Side-chain swaps in a nanobody modelled against a DUF192 protein

The target is a DUF192 domain-containing protein from Acidimicrobiales, and the sequence used may be a single domain of it. The site is a face built largely from strands, with adjoining loops and the edge of a helix. The binder is a 125-residue nanobody, numbered sequentially along its chain, as is the target.

Target sequence: MALVPWLVRNGDVLASVETAATHRERRRGLIGRDPLDGVLRMRARSVHTFGMRVPIDVVTCVPTGASGYRVARVLTVVPRRVTRPSLTASVVFEAEAGSFRRWDVRAGDRLEVRGDD

Starting nanobody: QVQLQESGGGLVQPGGSLRLSCAASGFTSSINIMGWFRQAPGKEREFVAASPTLTGSTNYADSVKGRFTISTDNAKNTVYLQMNSLNSGDTAVYYCAAYIFVYRNGKLEEGFKYWGQGTQVTVSS

Computed backbone of the complex, before any changes:
């Protein structure tokens, strides 16, 4: 029975994780997708929202291991914007606006993706 | 120890709706995710829906998205599955399951460790 990967903070499960693995998927992010159940993970140093109709939440992370992350920034990004590229944060989680606030995700938090492969 | 009891199964016509319930008892504070699975005759058990208990976020199998809704009543330690627009492919025994995420002796013990006995859902014309 295959498990869906889960985003975890200190043993607390926050949401399911979908990964944008291809170059095209990373460029598009949440654009043109059906509503996401959880979060979208991608390797990226910047996020854009051209093509989005609504704001999204973005968490930028520094990888700390194979499945570990430290949160650098937590942002809500309105449509038709581009974030400044990060020199150190190379992984991004995108979610429906308000999601990371409801889950109280903050800069400095340690996250992990469980059930990844 | 956690006990799970499903209810709400039955016979329904195509296009109909049904609401399943699952009451949890015992050490329910140890549960990290509540989920629904199903098993049709001659098939392997498959994932239907799940929700982490802390956040209430949801995840659905593609085959049920837009038709099924998982929800919880934490005061009653109960999880629900609202099933709409049912078709014959939804006929199965539906199981409630609880996912545990616990460190013991530096080793992570995790998985769907507790299961209910199942409730039959039959969609027939």
């Amino acid at each position: 029975m295959a498990l869906v990967p889960w985003l975890v903070r200190n043993g607390d499960v926050l949401a399911s994780v979908e990964t944008a693995a291809t170059h095209r998927e990373r460029r598009r992010g949440l654009i043109g997708r059906d509503p996401l159940d959880g979060v979208l993970r991608m390797r990226a140093r910047s996020v854009h929202t051209f093509g989005m109709r609504v704001p999204i939440d973005v968490v930028t992370c520094v990888p700390t291991g194979a499945s570990g992350y430290r949160v650098a920034r937590v942002l809500t990004v309105v449509p038709r914007r581009v974030t400044r590229p990060s020199l150190t944060a190379s992984v991004v989680f995108e979610a429906e606006a308000g999601s990371f606030r409801r889950w109280d995700v903050r800069a400095g938090d340690r996250l992990e993706v469980r059930g990844d492969d | 120890q956690v006990q799970l009891q499903e209810s709400g199964g039955g016979l329904v016509q195509p296009g109909g709706s049904l609401r399943l319930s699952c009451a949890a008892s015992g050490f329910t504070s140890s549960i990290n995710i509540m989920g629904w699975f199903r098993q049709a005759p001659g098939k392997e058990r498959e994932f239907v829906a799940a929700s982490p208990t802390l956040t209430g976020s949801t995840n659905y199998a593609d085959s049920v998205k837009g038709r099924f809704t998982i929800s919880t009543d934490n005061a009653k330690n109960t999880v629900y599955l609202q099933m709409n627009s049912l078709n014959s492919g939804d006929t199965a025994v539906y199981y409630c399951a609880a996912y545990i995420f616990v460190y013991r002796n530096g080793k992570l013990e995790e998985g769907f460790k507790y299961w209910g006995q199942g409730t039959q859902v039959t969609v027939s014309s």

In the starting model, the binder's CDR1 and CDR2 cover target W6 and the stretch from G11 to S16. CDR3 reaches target L3, V8 and R114, and the framework touches target M1 and D37. Nothing here is measured in a laboratory: the structures are computed, and each effect is judged from a predicted score. Every variant is built on, and compared with, the current lead, the best design up to that point.

1. N59H, in CDR2, raises predicted affinity. The binder's asparagine lies against target S16 and hydrogen-bonds to it. Histidine keeps both interactions and also reaches target V4, while framework W115 loses touch with target M1. The imidazole ring probably helps by adding packing surface without giving up a polar partner for the serine. This variant becomes the current lead.

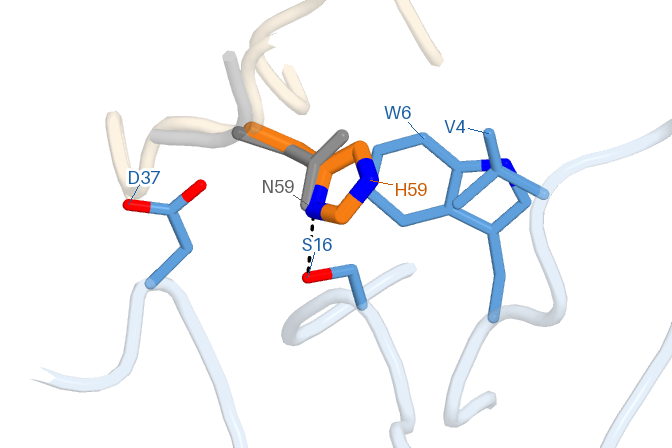
N59H near target V4, W6, S16 and D37, with the old side chain in gray, the new one in orange and target residues in blue. Each close-up shows one of several predicted models, with close polar atoms joined by dashes; the description keeps to bonds found in a majority of the models.

2. L54Y/H59Y, both in CDR2, is inferior by the score. In the current lead, L54 rests on target D12, and H59 engages target V4 and S16. With two tyrosines the nanobody has no reliable placement, so new contacts cannot be read. The larger rings may be hard to accommodate, but the swaps cannot be judged separately. Neither is kept.

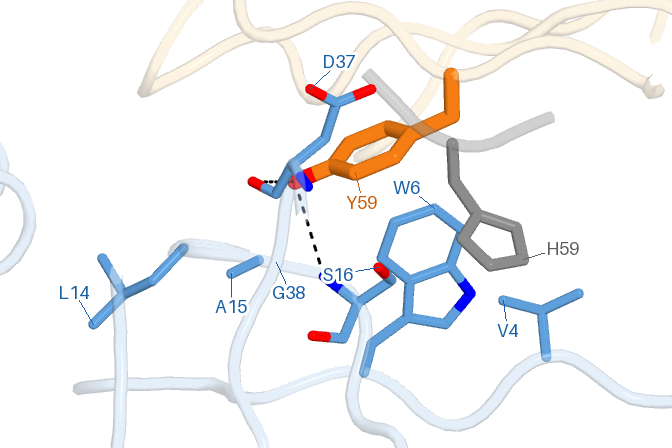
H59Y with target V4, W6, S16 and D37 among the surrounding residues.

3. S57P/F101D is predicted to be severely damaging. S57 in CDR2 hydrogen-bonds to the backbone of target L14, and F101 in CDR3 lies against target V8, G11 and R114. Proline has no hydroxyl and restricts the loop, while aspartate puts a small charged group where a ring covered partly nonpolar surface. Either could explain why the model no longer settles on a complex, and both are dropped.

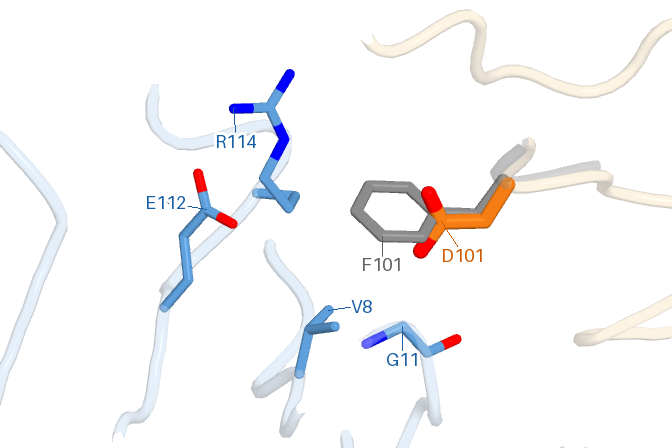
F101D beside target V8, G11, E112 and R114, with the variant superimposed on the earlier design's pose.

4. A50E/S57T, in CDR2, makes the modelled interface deteriorate sharply, leaving the binding mode uncertain. The methyl group of A50 sits against target W6, where a long, charged glutamate is plausibly a poor fit. Threonine retains the hydroxyl that S57 offers to the target L14 backbone, but adds a branch beside it. This pair does not show how the loss is shared, and the current lead stands.

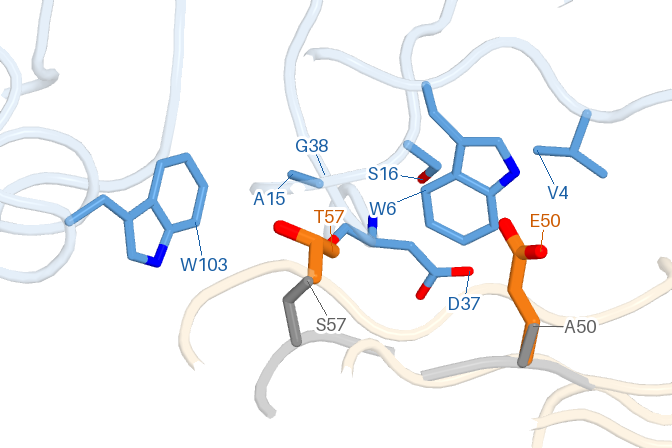
A50E/S57T near target W6, A15, D37 and W103, with the variant overlaid on the earlier design's pose.

5. L54I lowers predicted affinity steeply. The binder's leucine contacts only target D12, and its isomer yields no dependable pose. Isoleucine branches closer to the backbone and may sit badly in CDR2 as the loop is currently composed, but that modest contact does not explain so large an effect. Leucine stays.

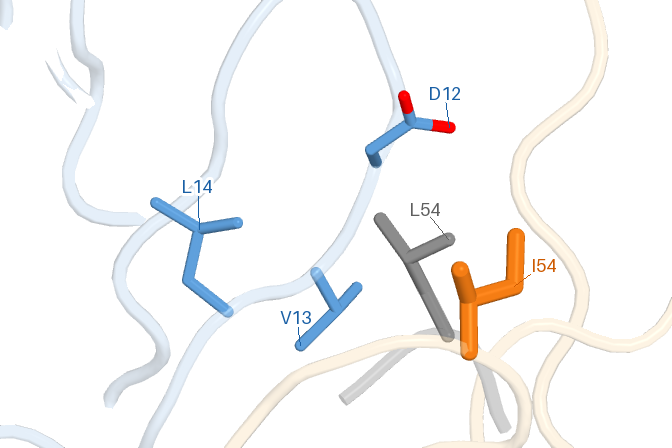
L54I next to target D12, V13 and L14, with the variant laid onto the earlier design's pose.

6. L54I/L108M is also far inferior by the score. L108, in CDR3, only grazes target R114, and a more flexible methionine there does not restore a well-defined complex. Since L54I alone is enough for a large loss on this lead, little can be learned about the methionine. The pair is set aside.

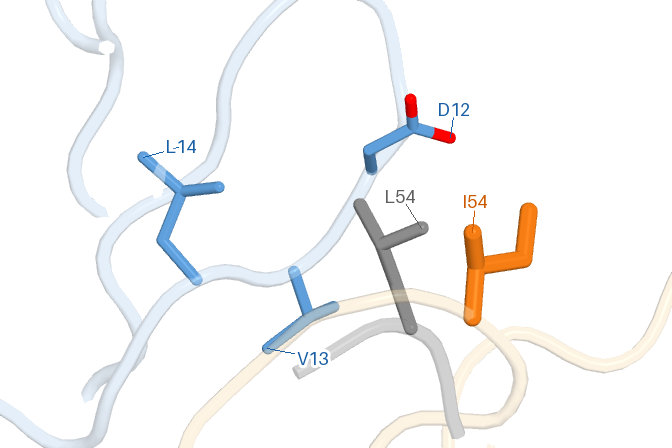
L54I alongside target D12, V13 and L14.

7. L54R is predicted to be advantageous. Leucine offers only a hydrocarbon surface to the acidic target D12, whereas arginine both lies against it and forms a salt bridge. That charge pairing is the likely source of the gain, which comes even though binder F101 loses contact with target V8. The current lead now carries R54 and H59.

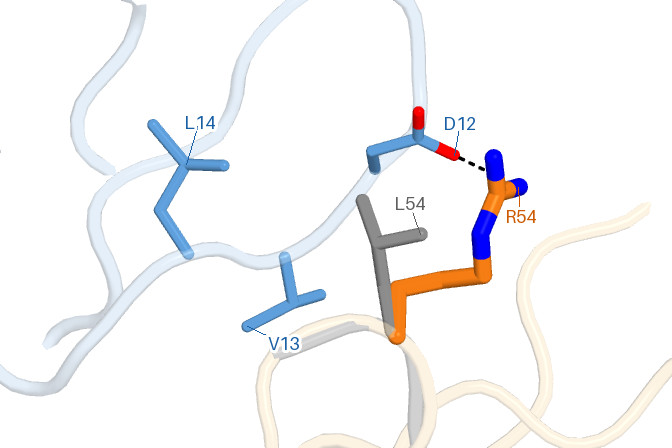
L54R alongside target D12, V13 and L14.

8. T58N/H59Y causes a large fall in predicted affinity, with no trustworthy pose. Binder T58 merely brushes target S16 and D37. H59 is far more involved: in the current lead it touches target V4, S16 and D37 and hydrogen-bonds to the last two. Losing those bonds is the likelier cause, although an effect of N58 on the loop cannot be excluded. Neither swap is carried forward.

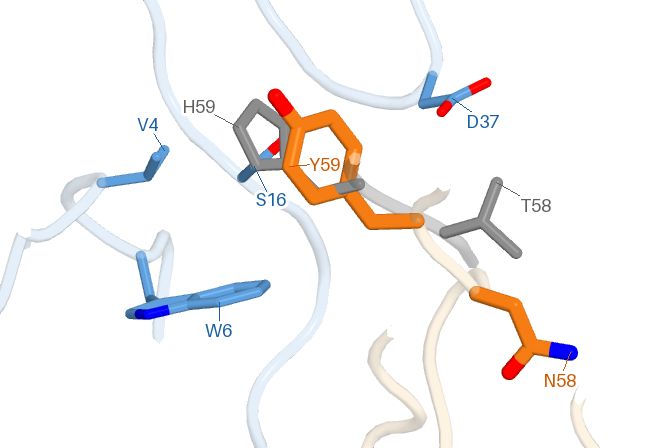
T58N/H59Y near target V4, W6, S16 and D37.

9. H59R is strongly damaging in the prediction. Arginine can donate hydrogen bonds and might seem a natural partner for target D37, yet the complex becomes too uncertain to inspect. In this background the longer, more flexible side chain apparently fails to replace the compact bridge that histidine makes between target S16 and D37. H59 is retained.

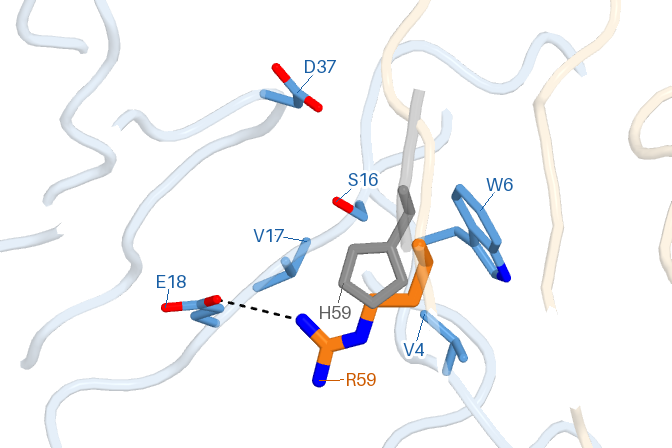
H59R with target V4, W6, S16, V17, E18 and D37.

10. P52Y/H59N scores far below the current lead. P52, in CDR2, packs against target W6 and V13, and tyrosine is much bulkier. Asparagine at 59 gave a defined complex in the starting design, so crowding at 52 is the more plausible reason that none emerges here, though the reversion may add to the cost. Both swaps are discarded.

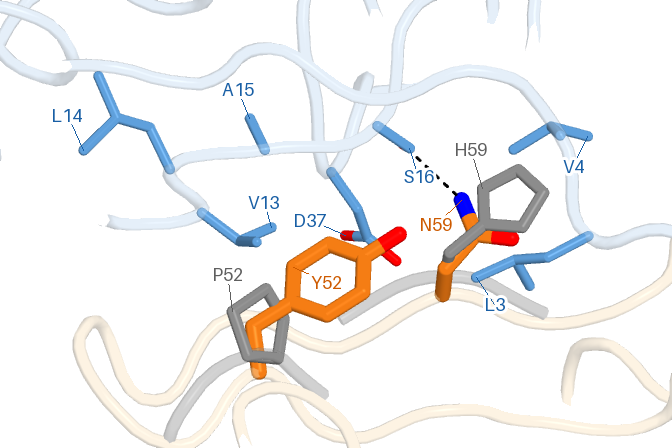
P52Y/H59N near target V4, V13, L14, S16 and D37.

11. With H59F, the modelled interface deteriorates badly and the nanobody's position is unresolved. Phenylalanine keeps an aromatic ring but cannot make histidine's hydrogen bonds to target S16 and D37. This single swap suggests that packing alone is insufficient at 59 and that the position needs a suitably placed polar group. The current lead is unchanged.

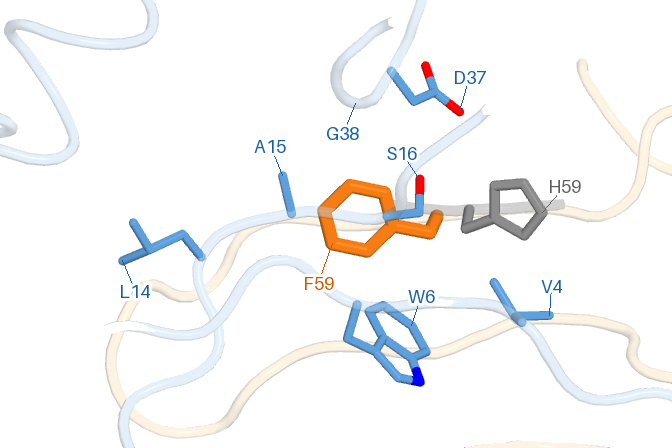
H59F among target V4, W6, S16, D37 and neighbouring residues.

12. S57T brings a steep drop in predicted affinity. The binder's serine hydrogen-bonds to the target L14 backbone and sits against target A15. One extra methyl group is enough to leave the pose undetermined, which suggests little room for branching here. It also means that S57T could account for the loss in variant 4 without A50E. Serine stays.

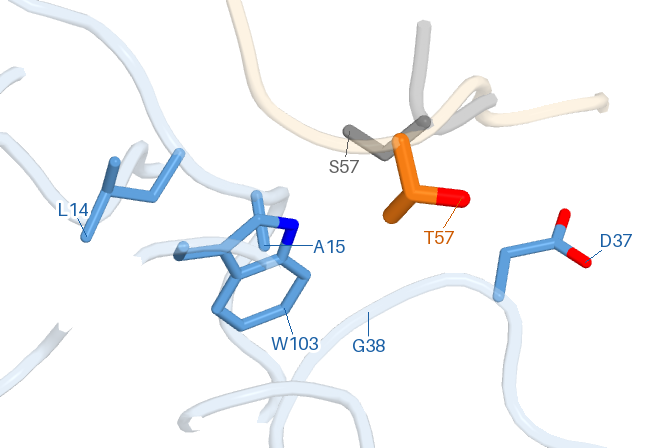
S57T near target L14, A15, D37, G38 and W103.

13. H59Y/E110S is predicted to be highly damaging, and no convincing complex forms. Tyrosine replaces the histidine that bonds to target S16 and D37, while serine removes the CDR3 salt bridge from E110 to target R114. Two separate parts of the interface are disturbed, so neither swap can be singled out. Both are rejected.

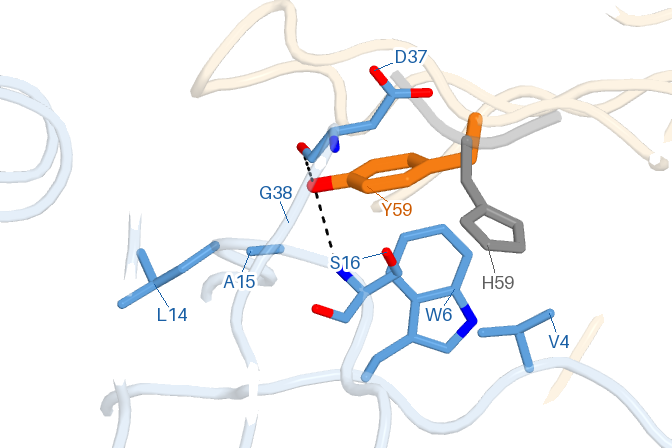
H59Y surrounded by target V4, W6, L14, A15, S16, D37 and G38.

14. P52V/R54I improves the modelled interface. Valine keeps proline's contacts with target W6 and V13 and adds target L14. Isoleucine still rests on target D12, but without the salt bridge. Elsewhere, binder N32 gains contact with target V13, framework F47 meets target V4, and the S57 hydrogen bond moves from the backbone of target L14 to that of D37. This sequence differs from variant 5 only by P52V, so valine is what makes I54 workable, perhaps by letting the loop reseat once proline's constraint is gone. Whether I54 is preferable to R54 beside valine is untested. Both swaps enter the current lead.

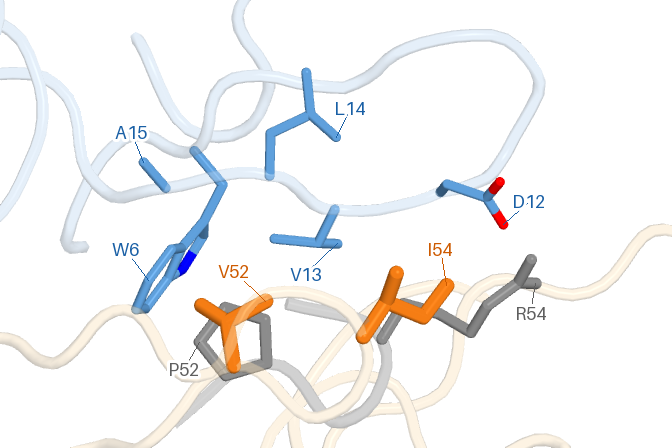
P52V/R54I with target W6, D12, V13, L14 and A15.

15. T55F, in CDR2, is markedly inferior by the score. Threonine packs against target L14 and W103 and hydrogen-bonds to the L14 backbone, and phenylalanine preserves only the packing. Binder S57 trades its bond to target D37 for bonds to target L14 and W103, while V52 loses contact with L14. The missing hydroxyl, and perhaps the bulk of the ring, probably outweigh the new bonds. T55 is kept.

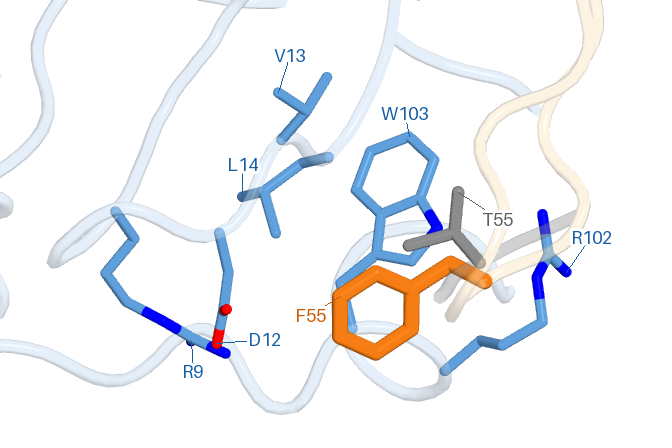
T55F near target R9, D12, L14, R102 and W103.

16. H59R/E110Y raises predicted affinity. R59 keeps the contacts with target V4, S16 and D37 and the hydrogen bond to S16, but neither it nor binder S57 now bonds to D37. In CDR3, Y110 replaces the salt bridge to target R114 with a hydrogen bond, lies along target R114 through D117, and bonds to D117 through its backbone. Binder Y99 gains contact with target V13 and a bond to the G115 backbone, and the backbone of binder F112 bonds to target D116. The wider hold on the target's C-terminus is a plausible source of the gain, especially as H59R alone was damaging in variant 9. However, the background has changed since then, and Y110 is not tested alone. Both swaps pass into the current lead.

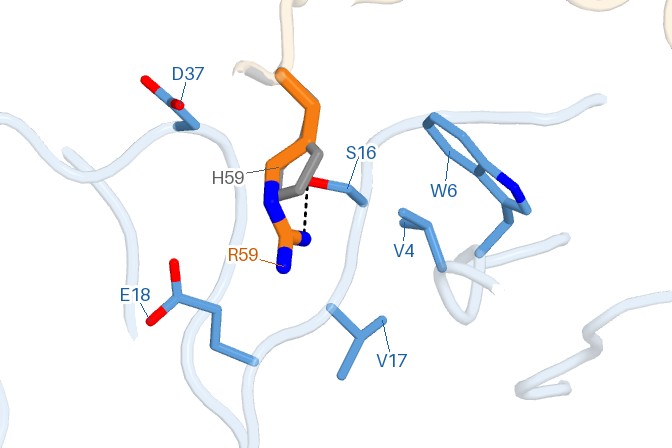
H59R beside target V4, W6, S16, V17, E18 and D37.

17. E109Y, in CDR3, sends predicted affinity sharply down. The glutamate hardly reaches target D117, and tyrosine makes no consistent target contact. The changes lie elsewhere: binder Y99 loses target W6 and V13, and framework E44 loses its bond to the target M1 backbone. Binder F101, Y103 and L108 pick up target V13, G11 and R114, respectively. Direct contacts at 109 do not explain the loss, which may reflect a shift of CDR3. The swap is not adopted.

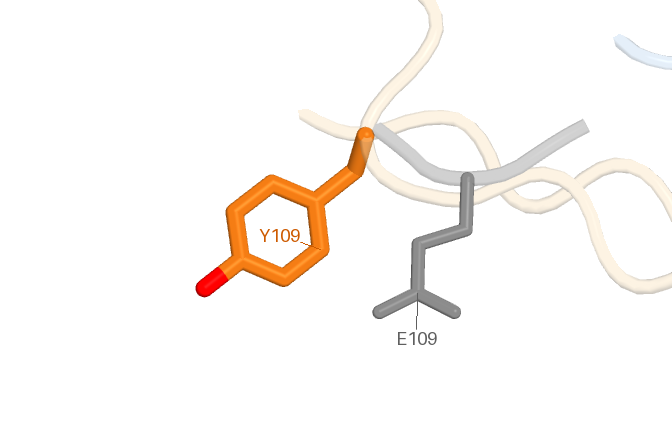
E109Y with the old binder laid onto the new pose and no target residue close enough to be drawn.

The best design overall is variant 16, which differs from the start by P52V/L54I/N59R/E110Y. It is far superior to the starting nanobody by the score, and its interface is predicted with confidence.

Final nanobody: QVQLQESGGGLVQPGGSLRLSCAASGFTSSINIMGWFRQAPGKEREFVAASVTITGSTRYADSVKGRFTISTDNAKNTVYLQMNSLNSGDTAVYYCAAYIFVYRNGKLEYGFKYWGQGTQVTVSS

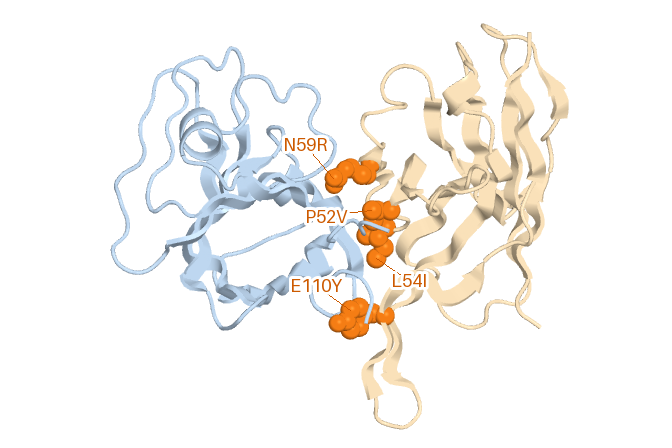
The whole final complex, with the target in pale blue, the binder in pale orange and the side chains that differ from the start as orange spheres.

Against this target, the predictions favor nonpolar cover over target W6 and V13, supplied by binder I33, A50, V52 and Y99, with F112 also on W6 and F101 over target V8. In CDR2 they favor small hydroxyl side chains near target L14 and A15, namely threonine at 55 and serine at 57. Position 54 faces target D12 and takes arginine alongside P52, or isoleucine alongside V52. Position 59 appears to need a hydrogen bond to target S16, which histidine provides, as does arginine in the final combination. That combination also has Y110 lying along target R114 to D117, with binder K113 and K65 forming salt bridges to target D117 and D37.

The predictions argue against phenylalanine at 55 or 59, threonine at 57 and tyrosine at 109. Every variant with tyrosine at 52, 54 or 59 also scores lower, though always with a second swap present. I54 and R59 are each damaging as single swaps, so the predictions support them only together with the changes that accompany them in the final design.